Interviewer: The target is an AsnC-like helix-turn-helix protein from Hyphomicrobiales, or possibly one domain of it: MEFRYHPVRVRETREGTRFRIGRLTAIYSGDAEDVSHLVDRTYDYASPRELRWHLAERFAMPVAAVTLSGL

The starting binder is an antibody Fv: VH: QVQLVQSGAEVKKPGSSVKVSCKASGGTFSDARYSWVRQAPGQGLEYLGYILALFGNTNYNEKFKGRVTITADKSTSTAYMELSSLRSEDTAVYYCARSEYGPRNPRGPFGVWGQGTMVTVSS VL: DVVMTQSPLSLPVTLGQPASISCRSSQSLDDEMGYRDLNWFQQRPGQSPRRLIYKVSNRSSGVPDRFSGSGSGTDFTLKISRVEAEDVGVYYCMQDLKGLATFGQGTKLEIK

Backbone model:
Amino acid sequence: MEFRYHPVRVRETREGTRFRIGRLTAIYSGDAEDVSHLVDRTYDYASPRELRWHLAERFAMPVAAVTLSGL
Amino acid sequence: QVQLVQSGAEVKKPGSSVKVSCKASGGTFSDARYSWVRQAPGQGLEYLGYILALFGNTNYNEKFKGRVTITADKSTSTAYMELSSLRSEDTAVYYCARSEYGPRNPRGPFGVWGQGTMVTVSS
Amino acid sequence: DVVMTQSPLSLPVTLGQPASISCRSSQSLDDEMGYRDLNWFQQRPGQSPRRLIYKVSNRSSGVPDRFSGSGSGTDFTLKISRVEAEDVGVYYCMQDLKGLATFGQGTKLEIK
């Protein structure tokens, strides 16, 4: 399953780039759904890797099955 | 409160198929995973597989390879499990269970269970 | 496949006394982020399973605080601080890390 996210409140820190989710789209077999309501958009993600793990847990799938695309 | 109501008991002959329904009320049907678990008489719990209601993608326990099909109908808020080529060892109570997605921390798997559906396979 | 092994399989307990059920997994249930997807279910006689504990130690809504869970890695425990008559039933541990859940064999709790 592919997820496309629009990061917001992007901040540069000594530890890397932090962001929140402004919009999240789930894509499967050519179908797409806005799933922004299924994540906590007030959470400051430390990395896309952290987001990938959170999505895997939220949608109950192996992390290897989660593909991210962002800006 | 979300509730899951399953279809009634069934008696089936070997080699036939059974399709059990699981109707969800309350909550948003598409914001959840629906899983199927069975329990043979006097035995423990055995997992069959799940469907992600959002797109209808599934994952099955390899043990049931080619015999189980899980589907969902968003318009009726109902999940289905179909088991084909029935054998006497498929006699069990079949449960559906719901795992809700959340915007915050996950609320954990299998938070709501249906009442169960007895399927008896006999000659 | 992750094999879940419970002990004891039969647990007679005197009313008002504590009870403890062990669950061991064949693989660590810790993921790379430190999450642990170990859950506990209760099945009273003639009823559907009911979730007691999720993610090791979180009580589900409506579950009394005499139930608690703990553990990490491969070793997990469900404790009942004071057993009551309504606690009779079978208890299952379950992992659900990759959406293909596996259950322990069950522990039958009975009143002596």

How does it sit?

Designer: Every structure and outcome here is a computed prediction, and none comes from an assay. Numbering is sequential along each chain, and residues without a VH or VL label are the target's.

VH Phe55 lies against a strand surface including Met1, Ala26 and Tyr28. CDR-H3 reaches Leu38, Arg58 and Phe59. CDR-L1 gathers around helical Trp53, while VL Glu32 and VL Lys55 form salt bridges with Arg49 and Glu57, respectively.

Interviewer: Trial 1 swaps VH Tyr101 to Val and VL Lys98 to Asn. Is that likely to hurt the interaction?

Designer: The tyrosine, in CDR-H3, touches Leu38, Arg58 and Phe59, and the lysine, in CDR-L3, touches Pro62. The pair is predicted to help, so this becomes the reference, the design that subsequent swaps build on. Valine keeps Leu38 and Phe59, and asparagine keeps Pro62. A compact side chain may suit VH position 101, but neither swap is isolated.

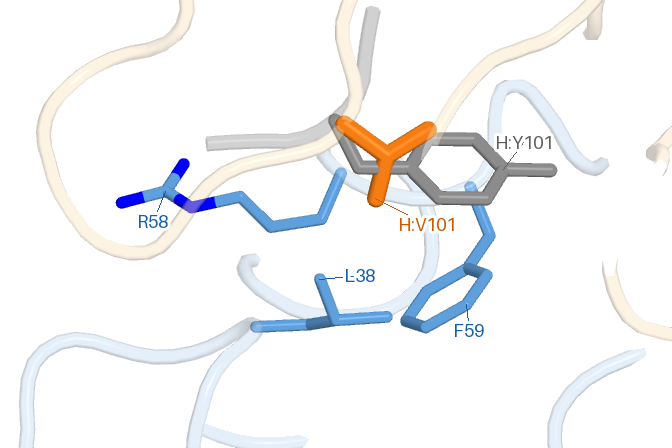
VH Tyr101 to Val beside Leu38, Arg58 and Phe59, with the old side chain gray, the new one orange and target residues blue. In every panel, a dashed line is a polar contact in that particular model; the text follows the consensus of the predictions, so the two can differ.

Interviewer: Trial 2 combines VH Arg33 to Pro, VH Gly102 to Ser and VL Met33 to Phe. If I order it, should I expect better or worse binding?

Designer: The arginine, in CDR-H1, rests on Ala60, the glycine's backbone hydrogen-bonds to Arg58, and the methionine meets Glu50 and Trp53. Predicted binding is far worse. No reliable pose emerges, so contacts cannot explain why.

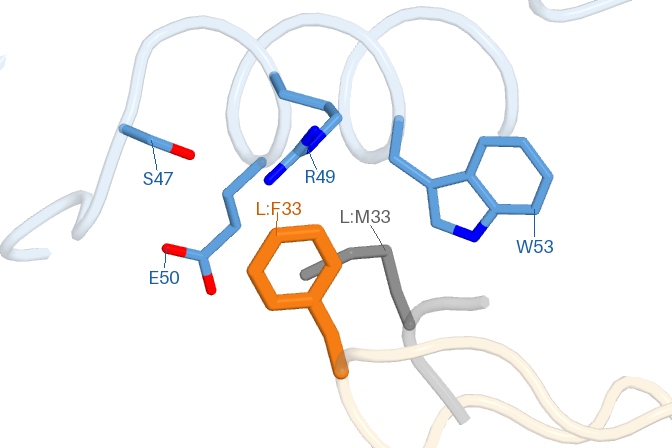
VL Met33 to Phe, with Arg49, Glu50 and Trp53.

Interviewer: Should I expect trial 3, VH Arg33 to Asn alone, to leave binding intact or change it?

Designer: Replacing that arginine against Ala60 changes predicted binding for the worse. Asparagine only grazes Phe59 and Ala60, and VL Tyr35 loses Glu57. The shorter side chain probably lacks the reach.

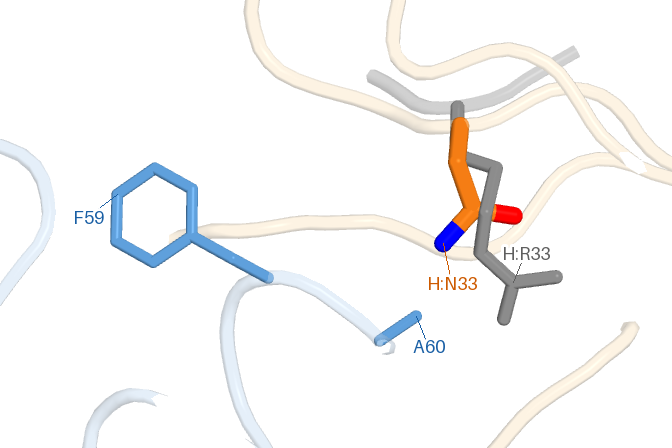
VH Arg33 to Asn, with Phe59 and Ala60.

Interviewer: Trial 4 makes VH Phe55 to Ser, VL Glu32 to Asp and VL Gly99 to Ala. Enhancing, neutral or detrimental?

Designer: The phenylalanine covers Met1, Ala26, Tyr28 and Glu33, the glutamate meets Arg49 and Trp53, and the glycine brushes Ala60. The prediction is strongly detrimental, with no dependable pose. Losing the aromatic ring is a plausible cause, though the other swaps may contribute.

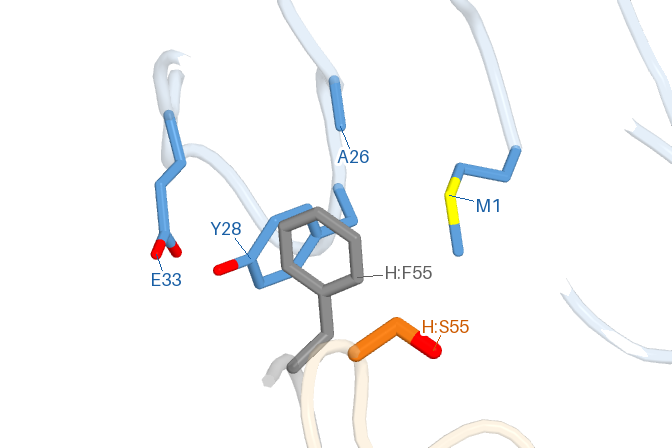
VH Phe55 to Ser, with Met1, Ala26, Tyr28 and Glu33.

Interviewer: Trial 5 is VH Phe55 to Trp, on that same strand surface. Would a colleague be right to expect poorer binding?

Designer: Yes, by the prediction. Tryptophan keeps Met1, Ala26 and Tyr28, adds Phe3 and Phe59, and hydrogen-bonds to Glu33. Those contacts don't explain the drop, although the larger ring may fit less comfortably.

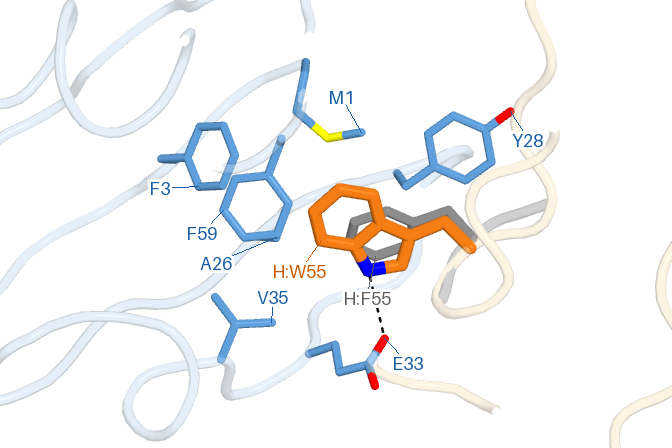
VH Phe55 to Trp, with Met1, Phe3, Ala26, Tyr28, Glu33 and Phe59.

Interviewer: Trial 6 has VH Leu52 to Phe, VH Gly102 to Ala and VL Gly99 to Arg. Before I order it, is it expected to hurt binding?

Designer: The leucine, in CDR-H2, touches Phe59, while the glycines bond to Arg58 and skim Ala60, respectively. Predicted binding improves, making this the reference. Phenylalanine stays on Phe59, alanine keeps the backbone bond, and the arginine and VH Tyr50 settle against Ala60. VH Phe55 trades Glu33 for Phe3 and Phe59. Fuller packing around Phe59 and Ala60 may be responsible.

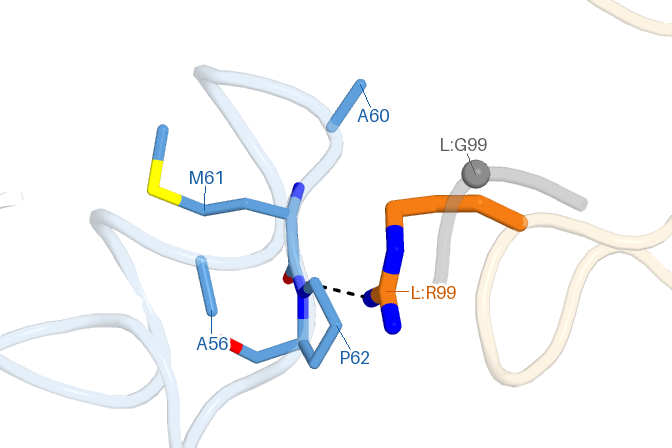
VL Gly99 to Arg, with Ala56, Ala60, Met61 and Pro62.

Interviewer: Is trial 7, VL Tyr35 to Arg, likely to hurt?

Designer: That CDR-L1 tyrosine lies against His54 and hydrogen-bonds to it. The swap is predicted to help and joins the reference. Arginine forms a salt bridge with Glu57, suggesting that positive charge suits this acidic spot on the helix.

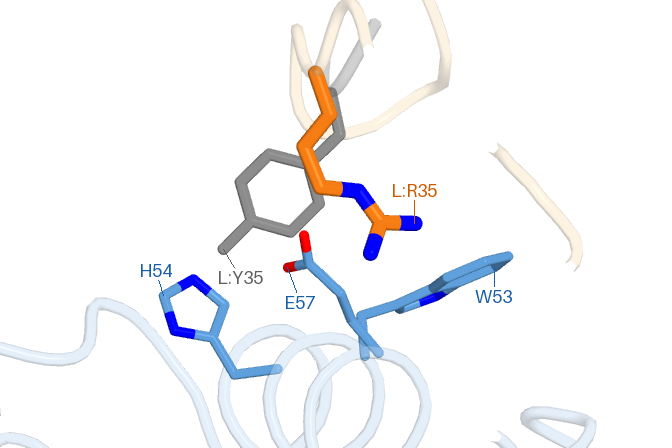
VL Tyr35 to Arg, with Trp53, His54 and Glu57.

Interviewer: Trial 8 takes VH Ala102 to Gly, VL Asp37 to Tyr and VL Arg99 to Gly. Better or worse than the reference?

Designer: The alanine's backbone bonds to Arg58, the aspartate has no consistent contact, and the arginine engages Glu57 and Ala60. Modelled binding is better, so all three carry forward. Tyrosine now lies against Glu57, VH Gly102 keeps the backbone bond, and VH Arg33 gains a hydrogen bond to Arg58's backbone. VL Gly99 gives up the arginine's salt bridge. Replacing an acid near Glu57 may compensate, but the credit cannot be divided.

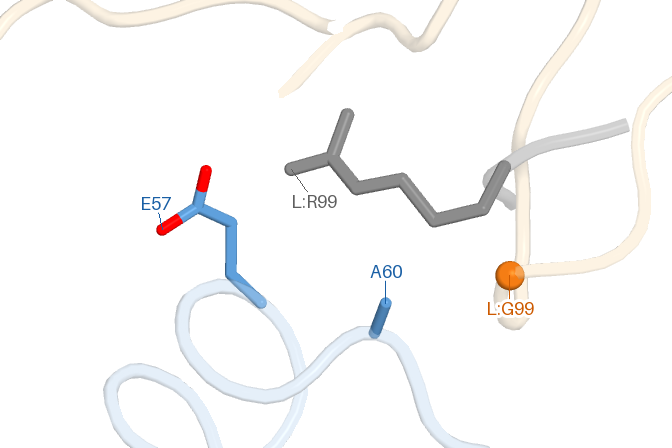
VL Arg99 to Gly, with Glu57 and Ala60.

Interviewer: Should I expect trial 9, VH Phe52 to Leu, to leave binding intact or change it?

Designer: The ring sits against Phe59, and without it predicted binding is much worse. Leucine still reaches Phe59, but VH Arg33 loses its bond to Arg58, and VH Arg107 its salt bridge with Glu57. This lone swap suggests that the ring helps position the surrounding interface.

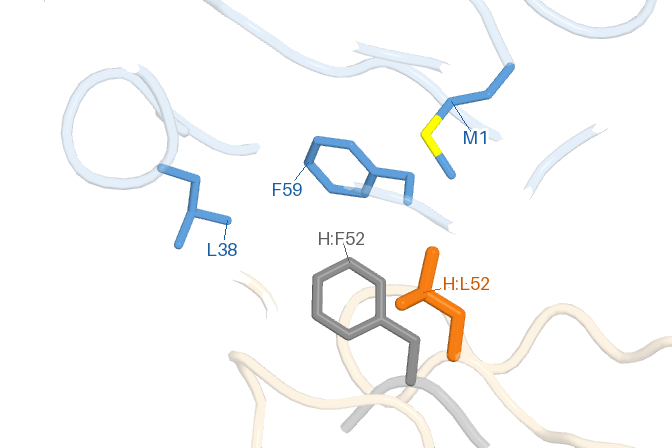
VH Phe52 to Leu, with Met1, Leu38 and Phe59.

Interviewer: How would you classify trial 10, VH Gly102 to Ala with VL Asp31 to Ser?

Designer: The glycine bonds to Arg58, and the aspartate leans on Trp53. The computed effect is strongly detrimental. Alanine keeps its backbone bond, but serine finds no steady partner, and the links from VH Arg33 to Arg58 and VH Arg107 to Glu57 disappear. Since this alanine also appears in trial 6's improvement, I suspect the lost Trp53 contact, though either swap could matter here.

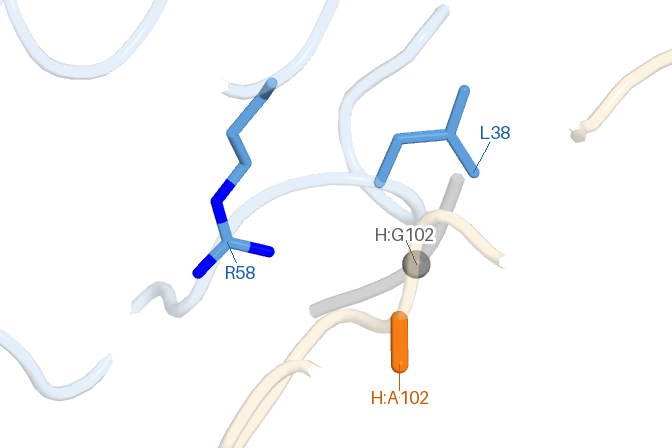
VH Gly102 to Ala, with Leu38 and Arg58.

Interviewer: Trial 11 combines VH Val101 to Asp, VH Gly102 to Met and VL Gly99 to Ile. If my colleague expects weaker binding, do you agree?

Designer: The valine contacts Leu38, Arg58 and Phe59, with the glycines at Arg58 and Ala60 as before. The prediction agrees with your colleague. The pose shifts, aspartate lands near Glu57, and methionine only grazes Arg58, while isoleucine meets Ala60 and Met61. Repulsion between the acids and the lost backbone bond probably outweigh that added packing.

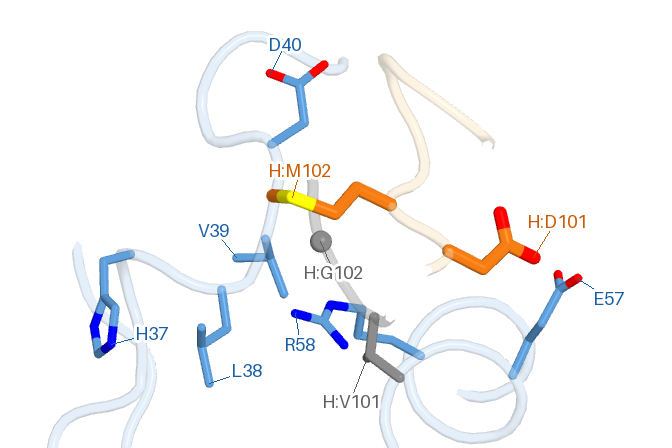
VH Val101 to Asp and VH Gly102 to Met near Leu38, Glu57 and Arg58, with the old binder laid onto the new pose.

Interviewer: Before trial 12 goes on the order sheet, does VH Leu54 to Phe with VL Gly99 to Gln hurt?

Designer: The leucine lightly touches Glu33, Val35 and Leu38, as the glycine does Ala60. Yes, predicted binding suffers. Phenylalanine presses on those residues plus His37, and glutamine rests on Ala60. However, VH Arg33 loses its Arg58 bond and VH Asn57 leaves Tyr28, so the added bulk may displace useful contacts.

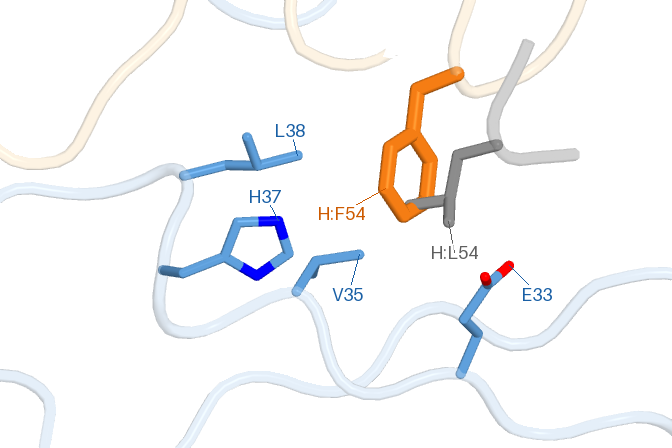
VH Leu54 to Phe, with Glu33, Val35, His37 and Leu38.

Interviewer: Trial 13 pairs VH Arg33 to Pro with VH Gly102 to Ser. Is that likely to hurt?

Designer: Both old residues hydrogen-bond to Arg58, and the arginine also touches Ala60. It is predicted to hurt badly. Proline keeps Ala60, but both bonds go, and serine scarcely reaches Arg58. Proline has no hydrogen-bond donor to replace arginine's, which may explain part of the loss.

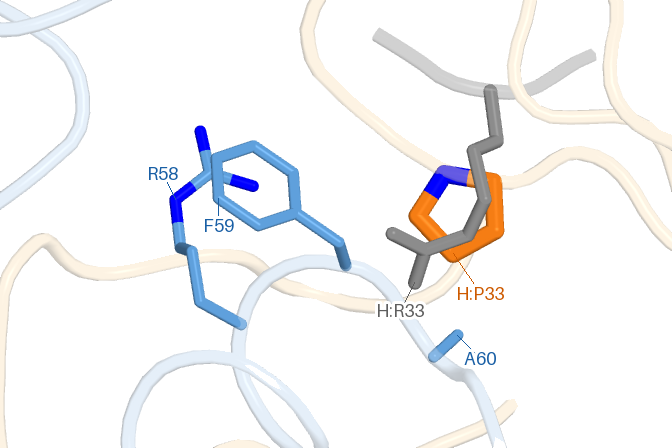
VH Arg33 to Pro, with Arg58, Phe59 and Ala60.

Interviewer: Trial 14 has VH Phe55 to Asp, VH Arg107 to His and VL Gly99 to Phe. Is predicted binding better or worse?

Designer: The phenylalanine covers the strand surface and Val35, the arginine pairs with Glu57 while lying against Arg58, and the glycine skims Ala60. The computed outcome is far worse, and no trustworthy pose emerges. A charge on that largely hydrophobic surface is probably costly, but it isn't tested alone.

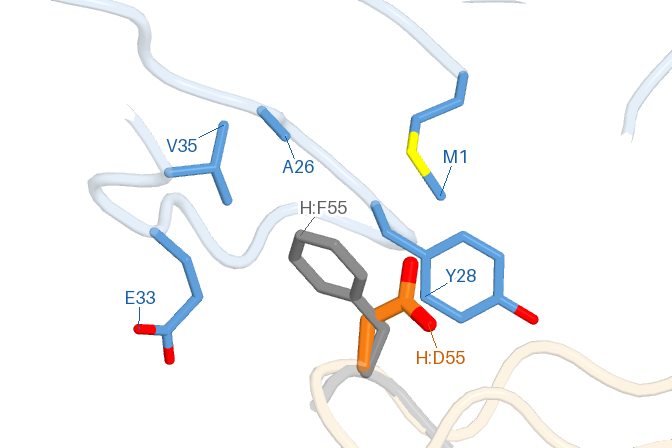
VH Phe55 to Asp near Met1, Ala26, Tyr28, Glu33 and Val35, with the variant laid onto the earlier design's pose.

Interviewer: Should I expect trial 15, VH Arg33 to Leu with VL Glu32 to Tyr, to leave binding intact?

Designer: The arginine holds Arg58's backbone and touches Ala60, while the glutamate bridges to Arg49 and touches Trp53. Expect a change for the worse. Leucine keeps Ala60 and tyrosine keeps Trp53, but the hydrogen bond and salt bridge vanish. Packing alone seems a poor substitute.

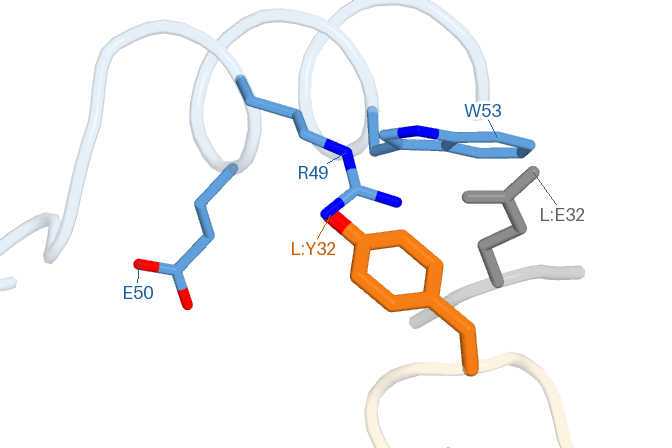
VL Glu32 to Tyr, with Arg49, Glu50 and Trp53.

Interviewer: Trial 16 makes VH Phe52 to Leu, VL Asp31 to Leu and VL Glu32 to Asp. Enhancing, neutral or detrimental?

Designer: The ring meets Phe59, both acids touch Trp53, and the glutamate pairs with Arg49. The prediction is strongly detrimental. The replacements keep those partners, yet trial 9's polar links go again and VL Met33 leaves Trp53. The VH swap could suffice, given its effect alone.

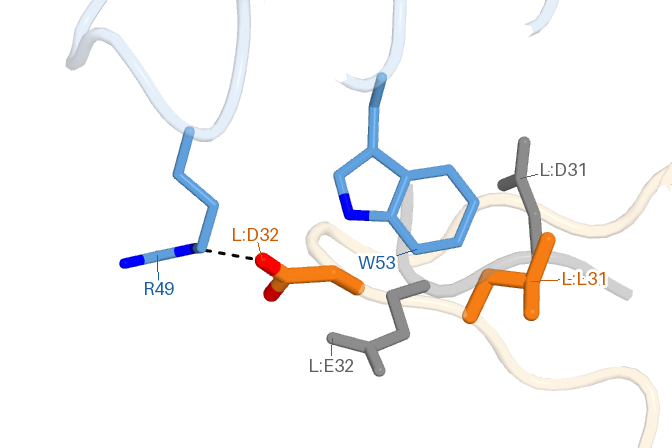
VL Glu32 to Asp and VL Asp31 to Leu, with Arg49 and Trp53.

Interviewer: Which design comes out best overall?

Designer: The reference from trial 8: VH: QVQLVQSGAEVKKPGSSVKVSCKASGGTFSDARYSWVRQAPGQGLEYLGYIFALFGNTNYNEKFKGRVTITADKSTSTAYMELSSLRSEDTAVYYCARSEVGPRNPRGPFGVWGQGTMVTVSS VL: DVVMTQSPLSLPVTLGQPASISCRSSQSLDDEMGRRYLNWFQQRPGQSPRRLIYKVSNRSSGVPDRFSGSGSGTDFTLKISRVEAEDVGVYYCMQDLNGLATFGQGTKLEIK

It carries VH Leu52 to Phe, VH Tyr101 to Val, VL Tyr35 to Arg, VL Asp37 to Tyr and VL Lys98 to Asn. Predicted binding is far better than at the start, with moderate confidence in the modelled interface.

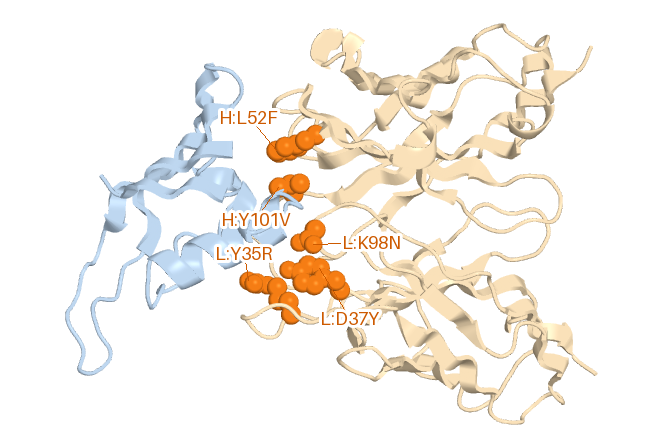
The whole final complex, target pale blue and binder pale orange, with side chains that differ from the start as orange spheres.

Interviewer: What does this target want from a binder?

Designer: The predictions favor phenylalanine at VH position 52 against Phe59 and at VH position 55 on the strands, with arginine at VH position 33 reaching Arg58's backbone and at VL position 35 near His54 and Glu57. Single swaps support each choice.

Less directly, they favor compact, hydrophobic VH Val101 beside VH Gly102, whose backbone bonds to Arg58. They also favor VH Arg107, VL Lys55 and VL Tyr37 around Glu57, and VL Asp31, VL Glu32 and VL Met33 around Trp53, with the glutamate paired to Arg49.

They argue against acids near Glu57, small polar residues or tryptophan at VH position 55, shorter side chains at VH position 33, and bulk that adds packing at the expense of the hydrogen bonds to Arg58.